Tuning an antibody against the TFIID subunit 1 bromodomain

The surface this antibody Fv covers combines lysine-bearing loops with helices that display phenylalanine, valine and tyrosine side chains. It belongs to the bromodomain of transcription initiation factor TFIID subunit 1 from Caenorhabditis elegans.

Target sequence: YLLGEIVQKMKNIPKSALFHTRVDPKKIPAYYLKISDPMDLSIMEQKSKSQEYKSIDEFLKDAEKIYTNSVVFNGAESVYSLKAKEMFEMAEMLVKDQ

Starting design: VH: QVQLQESGAGLVKPSETLSLTCGVAGGSISGYYSSWIRQPPGKGLEWIGEILSSGDTDYNPSLKSRVTISVDTSKSQFSLKLSSVTAADTAVYYCARAQSPKSPYSALGYWGQGTLVTVSS VL: DIQMTQSPSILSASVGDRVTITCRASQSVDFQLAWYQQKPGKAPTLVIYDDVSLQSGVPSRFSGTESGTEFTLTISSLQPDDFATYYCQQYYSIPLTFGQGTKLEIK

Predicted structure:
């Protein structure tokens, strides 16, 4: 419930659309050669709605995975990785403030 | 280092099919999107479509009914066929390859020199 | 379709000037905006990709910035080689679309 609201706030970060849904394996097959544990906001939203997160730490680990996957695939200095870091830091802040 | 070159007939009759091939040297097309772009004389650029080395394509909806892009990774070549041409299809045609394999719609890092195709009776 | 509108259409400048060319997208294109340089009779060449990233081999006097749906290409100290037509392009959604171009001319 609360975690679902945090996911919606992460989706509302400007220029975050790449992270809203899974990377399409037909469009970017190379992604799945490099990334063994994909994560995106649609998966986090589904897990929040179905109450699959047993702790805040599990939620933050998924948010961090979006960032670390981007670092692996795009590089740490990529605009995409900087955006994913911003998303993760927002998740950390919002969880702490609640 | 990556070099692209267009080849094909420079004159095509109305209602016929425009056919071009792009050869790629000094780099790979495997894992990259390869694109066709055109520019009518004195005018701007129009994206025609693209193909991934796996064969997956995306076309400009305005041209989709007339366009076919294909790839032969063993020859490092990709091609354009545009059917039922009219004078409006007269343009310089460029082939290009994506700058990076990281995105399905990518900036075009490497361009051929372009070839003028004239559609005339 | 996403429309890309460039301004100005023609820009006259002198060597050494700082110049700025603007591109406005009709909707969000995230980071998927590129700038190309085209000289007469030549193919376009990539200058900037992903809004602000400099293509390999492009001089550091070129830079890109963005604010929402407005994008800029800046040349900090114009050189003779920089007189050309510049195009922006979005690659966020099909059809991929280009701006109409900005011709940068010697004053």
């Amino acid at each position: 419930y609360l975690l679902g609201e945090i996911v919606q706030k992460m989706k509302n970060i400007p220029k975050s659309a790449l992270f809203h849904t899974r990377v399409d394996p037909k469009k970017i097959p190379a992604y799945y050669l490099k990334i063994s544990d994909p994560m995106d906001l649609s998966i986090m939203e589904q897990k929040s709605k179905s109450q699959e997160y047993k702790s805040i730490d599990e939620f933050l680990k998924d948010a961090e995975k979006i960032y670390t996957n981007s670092v692996v695939f795009n590089g740490a200095e990529s605009v995409y990785s900087l955006k994913a870091k911003e998303m993760f830091e927002m998740a950390e802040m919002l969880v702490k403030d609640q | 280092q990556v070099q692209l070159q267009e080849s094909g007939a420079g004159l095509v009759k109305p209602s016929e099919t425009l056919s071009l091939t792009c050869g790629v040297a000094g780099g790979s097309i495997s894992g990259y999107y390869s694109s066709w772009i055109r520019q009518p004389p004195g005018k701007g650029l129009e994206w025609i479509g693209e193909i991934l080395s796996s064969g997956d394509t995306d076309y400009n909806p305005s041209l989709k009914s007339r366009v076919t892009i294909s790839v032969d990774t063993s020859k490092s070549q990709f091609s354009l066929k545009l059917s039922s041409v009219t004078a409006a299809d007269t343009a310089v045609y460029y082939c290009a390859r994506a700058q990076s394999p990281k995105s399905p719609y990518s900036a075009l890092g490497y361009w051929g020199q372009g070839t003028l195709v004239t559609v005339s009776s | 379709d996403i429309q890309m509108t460039q301004s100005p259409s023609i820009l006259s400048a002198s060597v050494g000037d700082r110049v700025t060319i603007t591109c406005r997208a009709s909707q969000s294109v995230d980071f998927q905006l590129a700038w190309y340089q085209q000289k007469p009779g030549k193919a376009p060449t990539l200058v900037i990709y992903d809004d602000v990233s400099l293509q390999s081999g492009v001089p550091s006097r070129f830079s890109g910035t963005e604010s929402g749906t407005e994008f800029t290409l800046t040349i900090s100290s114009l050189q003779p080689d920089d007189f050309a037509t510049y195009y922006c392009q979005q690659y966020y959604s099909i059809p991929l679309t280009f701006g109409q171009g900005t011709k940068l001319e010697i004053k």

Every structure and change in binding here is a computer prediction, not a measurement. Antibody residues carry H: (heavy chain) or L: (light chain), target residues have no prefix, and numbering is sequential along each chain. Each design is built from and compared with the incumbent, the best so far, and its replacements carry forward only if it takes that place.

1. Q: What happens with serine in place of H:Asp56, which forms a salt bridge with Lys27, and tyrosine in place of L:Phe31, which rests against Lys15, Val79, Tyr80 and Lys83? A: The modelled interface deteriorates, and no reliable pose emerges. Either the lost charge or the added hydroxyl could be responsible.

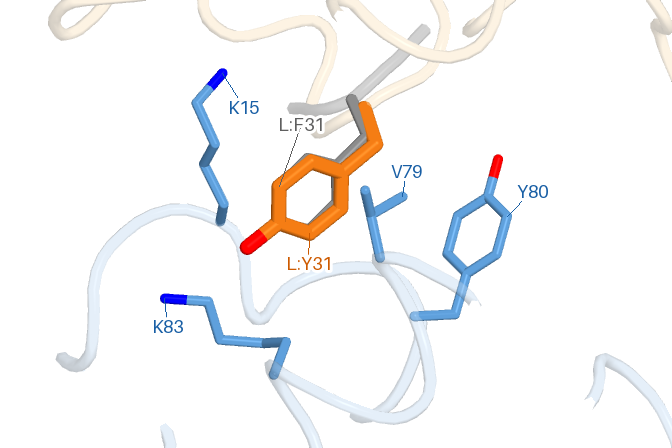
Tyrosine in place of L:Phe31 near Lys15, Val79, Tyr80 and Lys83, with the old side chain gray, the new one orange and target residues blue. Throughout, dashed lines are the polar contacts of just the one model drawn; only those that persist from model to model count as bonds in the text.

2. Q: L:Asp30 lies against Lys15, hydrogen-bonds to it through its own backbone, and also bonds to the backbone of Ala17. How about alanine in its place, with phenylalanine in place of L:Tyr92, which grazes Ala17? A: This is expected to be a much weaker binder, and its placement is uncertain. Alanine has no hydrogen-bonding side chain, a plausible cost, though the other replacement may contribute.

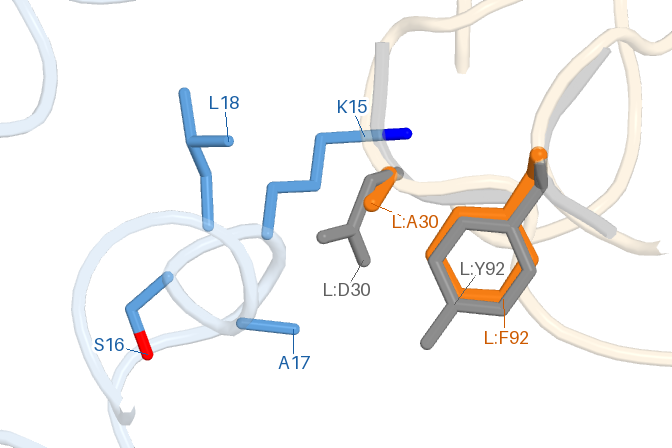
Alanine in place of L:Asp30 and phenylalanine in place of L:Tyr92, overlaid on the earlier pose near Lys15 and Ala17.

3. Q: What does tyrosine in place of L:Phe31 do alone, amid Lys15, Val79, Tyr80 and Lys83? A: It is predicted to weaken binding greatly, leaving no dependable pose. This patch of rings and hydrocarbon stems probably accommodates a hydroxyl poorly. Why design 1 suffers less is unexplained.

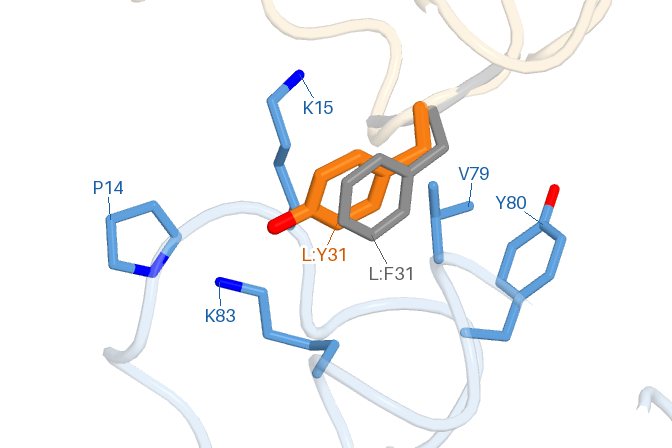
Tyrosine in place of L:Phe31, overlaid on the earlier pose near Lys15, Val79 and Tyr80.

4. Q: H:Lys102 touches Phe73 and Asn74 and hydrogen-bonds to the latter's backbone. What follows from valine in its place, plus leucine in place of L:Phe31 on the Val79 patch? A: The predicted effect is about neutral, so the incumbent stays. Valine keeps only Phe73, while leucine keeps Lys15, Val79 and Tyr80 but misses Lys83. Leucine seems to supply much of the ring's nonpolar contact.

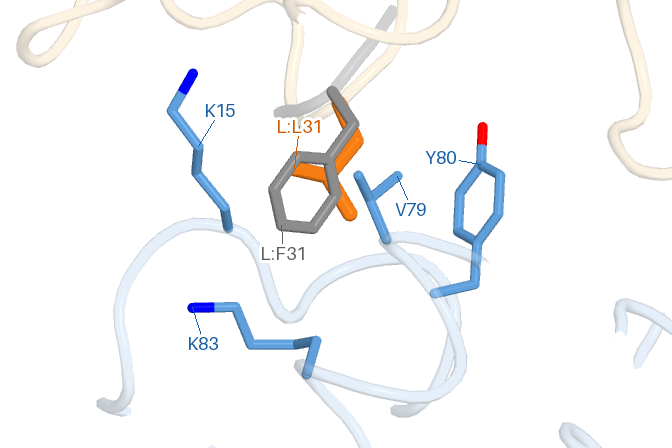
Leucine in place of L:Phe31, with Lys15, Val79, Tyr80 and Lys83.

5. Q: What about tryptophan in place of H:Asp58, another salt-bridge partner of Lys27, and glutamate in place of L:Phe31, which touches Lys15 and Lys83 as well as Val79 and Tyr80? A: The modelled interface deteriorates sharply, with no trustworthy pose. Breaking an ion pair and putting charge on a greasy patch may both hurt.

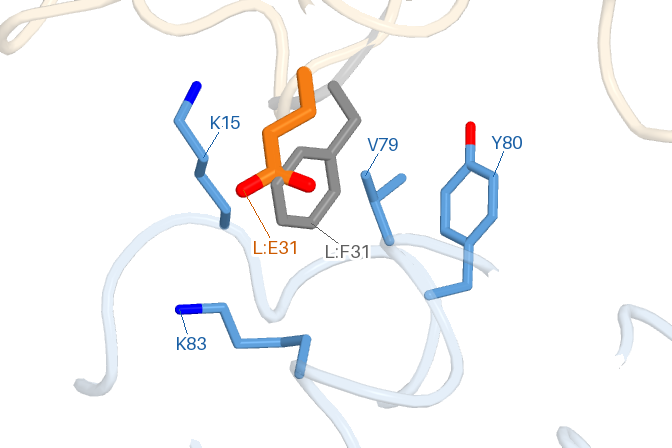
Glutamate in place of L:Phe31, overlaid on the earlier pose near Lys15, Val79 and Lys83.

6. Q: How does a design fare with threonine in place of H:Ser54, which has no lasting target contact, and glutamate in place of L:Asp30, the partner of Lys15 and Ala17? A: The modelled interface improves, and this becomes the incumbent. Threonine also stays clear of the target, and glutamate repeats aspartate's interactions with a longer side chain, so these contacts do not explain the gain.

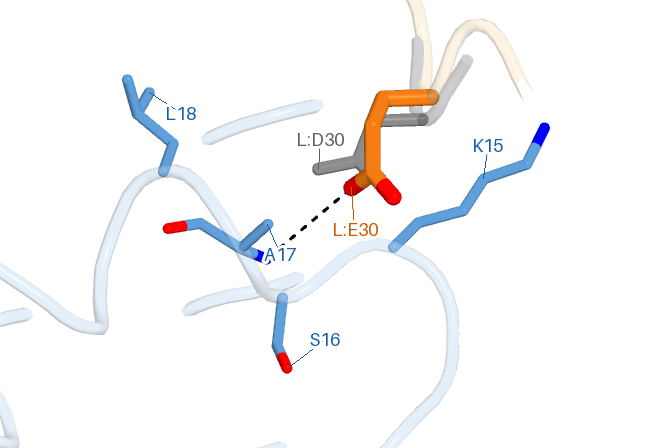
Glutamate in place of L:Asp30, with Lys15, Ser16, Ala17 and Leu18.

7. Q: What comes of valine in place of H:Asp58, which pairs with Lys27? A: The predicted effect is strongly negative, and the antibody cannot be placed with confidence. Valine offers the lysine no countercharge, which suggests that this salt bridge matters.

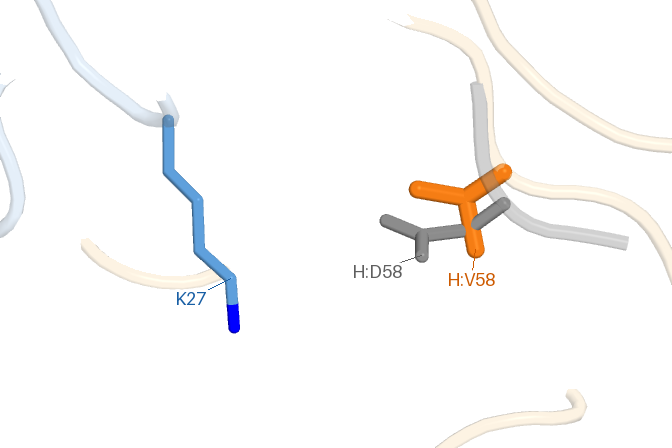
Valine in place of H:Asp58, with Lys27.

8. Q: In the incumbent, H:Asp56 forms salt bridges with both Lys26 and Lys27, and L:Asp50 touches Val79. What if glutamate takes the place of the first and tryptophan the second? A: A far weaker binder is expected, with no settled pose. Glutamate preserves the charge, so its extra length or tryptophan's bulk may be the trouble.

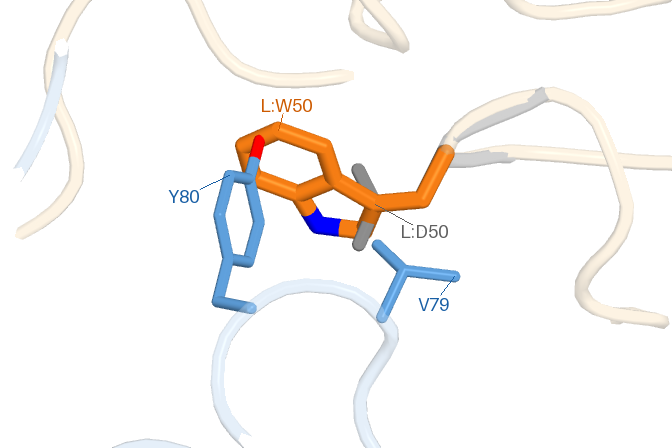
Tryptophan in place of L:Asp50, overlaid on the earlier pose near Val79 and Tyr80.

9. Q: And methionine in place of L:Phe31, on its Lys15, Val79, Tyr80 and Lys83 patch, with leucine in place of L:Asp50 beside Val79? A: The pair is predicted to weaken binding greatly, and the new contacts are uncertain. Being nonpolar is apparently not enough here: flexible methionine may fit poorly, or the aspartate may be needed.

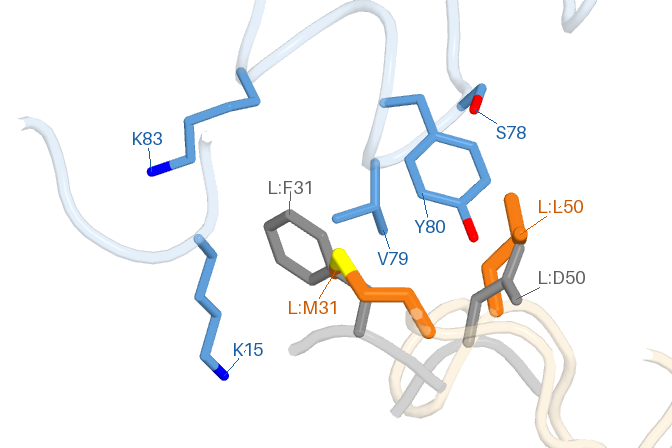
Methionine in place of L:Phe31 and leucine in place of L:Asp50, with Lys15, Val79 and Tyr80.

10. Q: H:Pro101 skims Ile28 and Phe73, while H:Pro104 sits against Lys27 and Ile28. What happens with alanine in place of the first and valine in place of the second? A: The modelled interface is about as good as before, and the incumbent stands. Alanine makes no steady contact, while valine keeps both partners. H:Lys102 gains a hydrogen bond to the Phe73 backbone and H:Leu52 loses Pro29, changes that may cancel.

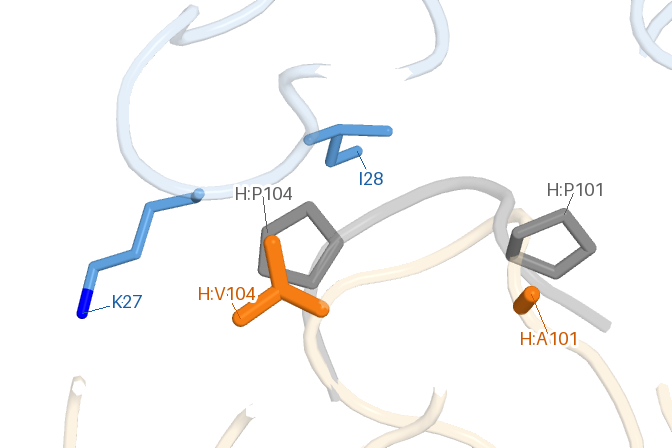
Valine in place of H:Pro104 and alanine in place of H:Pro101, with Lys27 and Ile28.

11. Q: What about isoleucine in place of H:Pro101, at the edge of Ile28 and Phe73, and arginine in place of H:Lys102, now against Phe73 and Tyr80? A: This is expected to be a stronger binder and becomes the incumbent. Isoleucine settles on Phe73, while arginine contacts Asn74 and hydrogen-bonds to its backbone. The two may divide the nonpolar and polar work, though neither is tested alone. H:Pro104 loses its contact with Lys27.

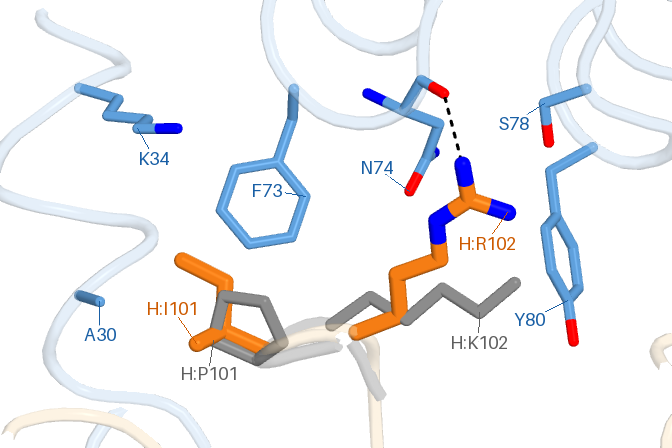
Arginine in place of H:Lys102 and isoleucine in place of H:Pro101, with Phe73, Asn74 and Tyr80.

12. Q: What follows from serine in place of H:Arg102, bonded to Asn74, and aspartate in place of L:Gln32, which brushes Leu18 and Tyr80? A: The predicted effect is negative. Aspartate hydrogen-bonds to Tyr80, but serine only grazes Ile28 and Phe73. The new bond may not repay the loss of arginine's reach.

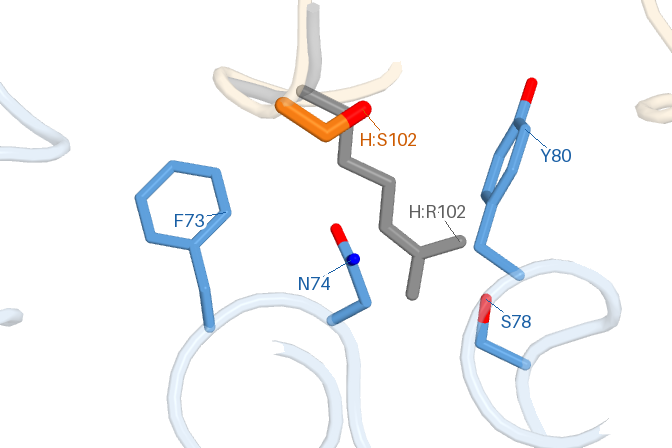
Serine in place of H:Arg102, with Phe73, Asn74 and Tyr80.

13. Q: Suppose proline returns in place of H:Ile101, which leans on Phe73, with tyrosine in place of L:Glu30, which touches Lys15 and bonds to the Ala17 backbone? A: The modelled interface deteriorates severely, yielding no credible pose. Earlier incumbents tolerate that proline, so suspicion falls more on trading an acid for a bulky ring.

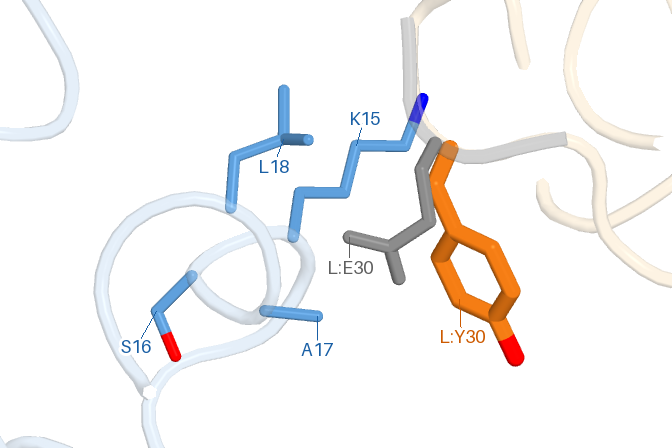
Tyrosine in place of L:Glu30, overlaid on the earlier pose near Lys15 and Ala17.

14. Q: How does phenylalanine do in place of both H:Arg102, the partner of Asn74, and H:Tyr105, which just reaches Lys27? A: The combination is predicted to weaken binding. H:Phe102 meets Phe73 but leaves Asn74, and H:Phe105 has no consistent contact. Losing the polar group at either site could account for this.

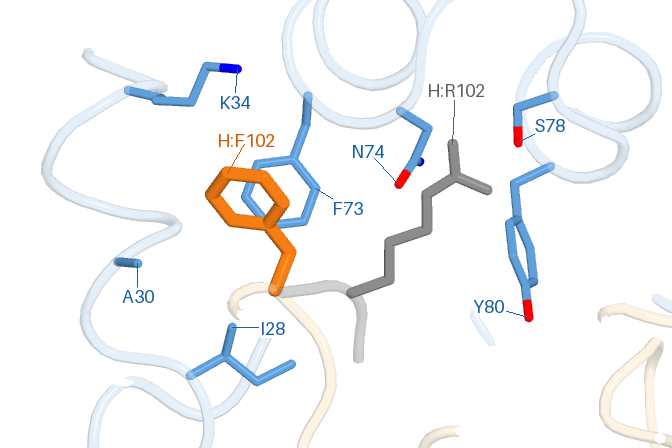
Phenylalanine in place of H:Arg102, with Phe73, Asn74 and Tyr80.

15. Q: L:Phe31 still touches Lys15, Val79, Tyr80 and Lys83. What does aspartate do in its place? A: The predicted effect is strongly negative, and the pose is unresolved. Despite two nearby lysines, the site appears to need nonpolar surface that a short acid cannot provide.

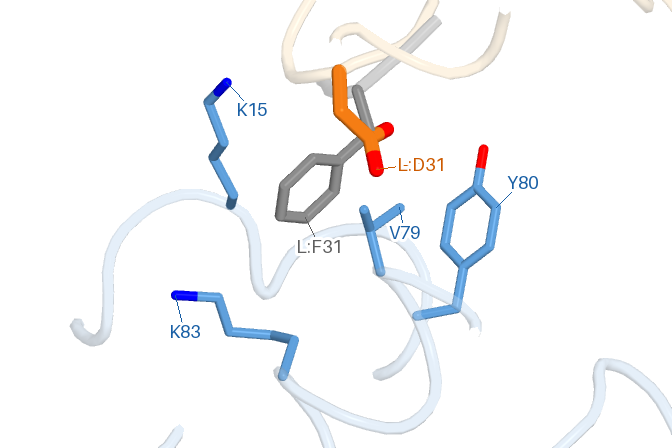
Aspartate in place of L:Phe31, overlaid on the earlier pose near Lys15, Val79 and Lys83.

16. Q: What about isoleucine in place of L:Asp51, which forms a salt bridge with Lys15? A: It is predicted to strengthen binding, giving a new incumbent. Isoleucine hardly meets Lys15, and L:Glu66 stops packing against that lysine while keeping its own salt bridge. The contacts do not explain the gain. Perhaps, with other acids nearby, this one costs more to strip of water than it returns.

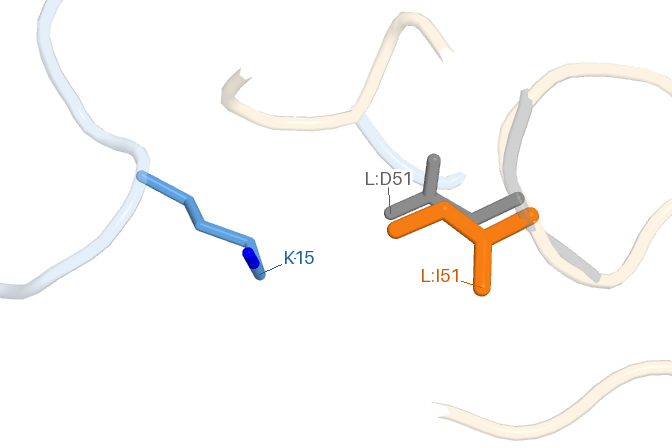
Isoleucine in place of L:Asp51, with Lys15.

17. Q: What comes of tyrosine in place of H:Ser103, which lightly touches Ile28? A: Predicted binding is essentially unchanged, so the incumbent remains. Tyrosine reaches Leu18, Asp24, Lys27 and Ile28, and L:Gln32 gains a hydrogen bond to Tyr80. The cost of accommodating the ring may offset these additions.

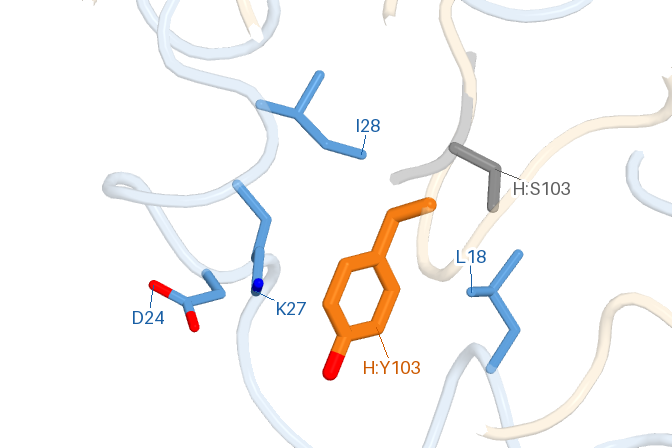
Tyrosine in place of H:Ser103, with Leu18, Asp24, Lys27 and Ile28.

Design 16 is the best overall, carrying H:Thr54, H:Ile101, H:Arg102, L:Glu30 and L:Ile51. Its interface is modelled with confidence, and it is expected to be a much stronger binder than the start.

Final design: VH: QVQLQESGAGLVKPSETLSLTCGVAGGSISGYYSSWIRQPPGKGLEWIGEILSTGDTDYNPSLKSRVTISVDTSKSQFSLKLSSVTAADTAVYYCARAQSIRSPYSALGYWGQGTLVTVSS VL: DIQMTQSPSILSASVGDRVTITCRASQSVEFQLAWYQQKPGKAPTLVIYDIVSLQSGVPSRFSGTESGTEFTLTISSLQPDDFATYYCQQYYSIPLTFGQGTKLEIK

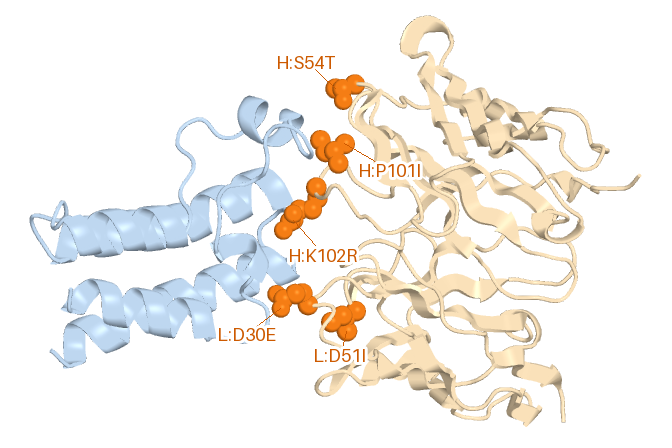
The whole final complex, with the target pale blue, the binder pale orange and side chains that differ from the start as orange spheres.

The predictions favor acids facing the target's lysine loops. H:Asp56 pairs with Lys26 and Lys27, and H:Asp58 with Lys27, supported by H:Tyr33 bonding to the Lys27 backbone and H:Leu52 resting on Pro29. L:Glu30 holds Lys15 and Ala17, and the framework residue L:Glu66 pairs with Lys15. Yet not every salt bridge helps, since isoleucine is preferred to L:Asp51.

On the helices, the predictions favor L:Phe31 against Val79, Tyr80 and the neighboring lysines, with leucine tolerated in one combination. They also favor nonpolar H:Ile101 together with long, positively charged H:Arg102, which in the final model lies against Phe73, Asn74 and Tyr80.

They argue against tyrosine or an acid in place of L:Phe31, and against nonpolar residues in place of H:Asp58. Less certainly, because those replacements come in pairs, they discourage giving up the acid at L:Glu30 or L:Asp50, or exchanging H:Arg102 for serine or phenylalanine. Extra contact alone does not ensure a better modelled interface.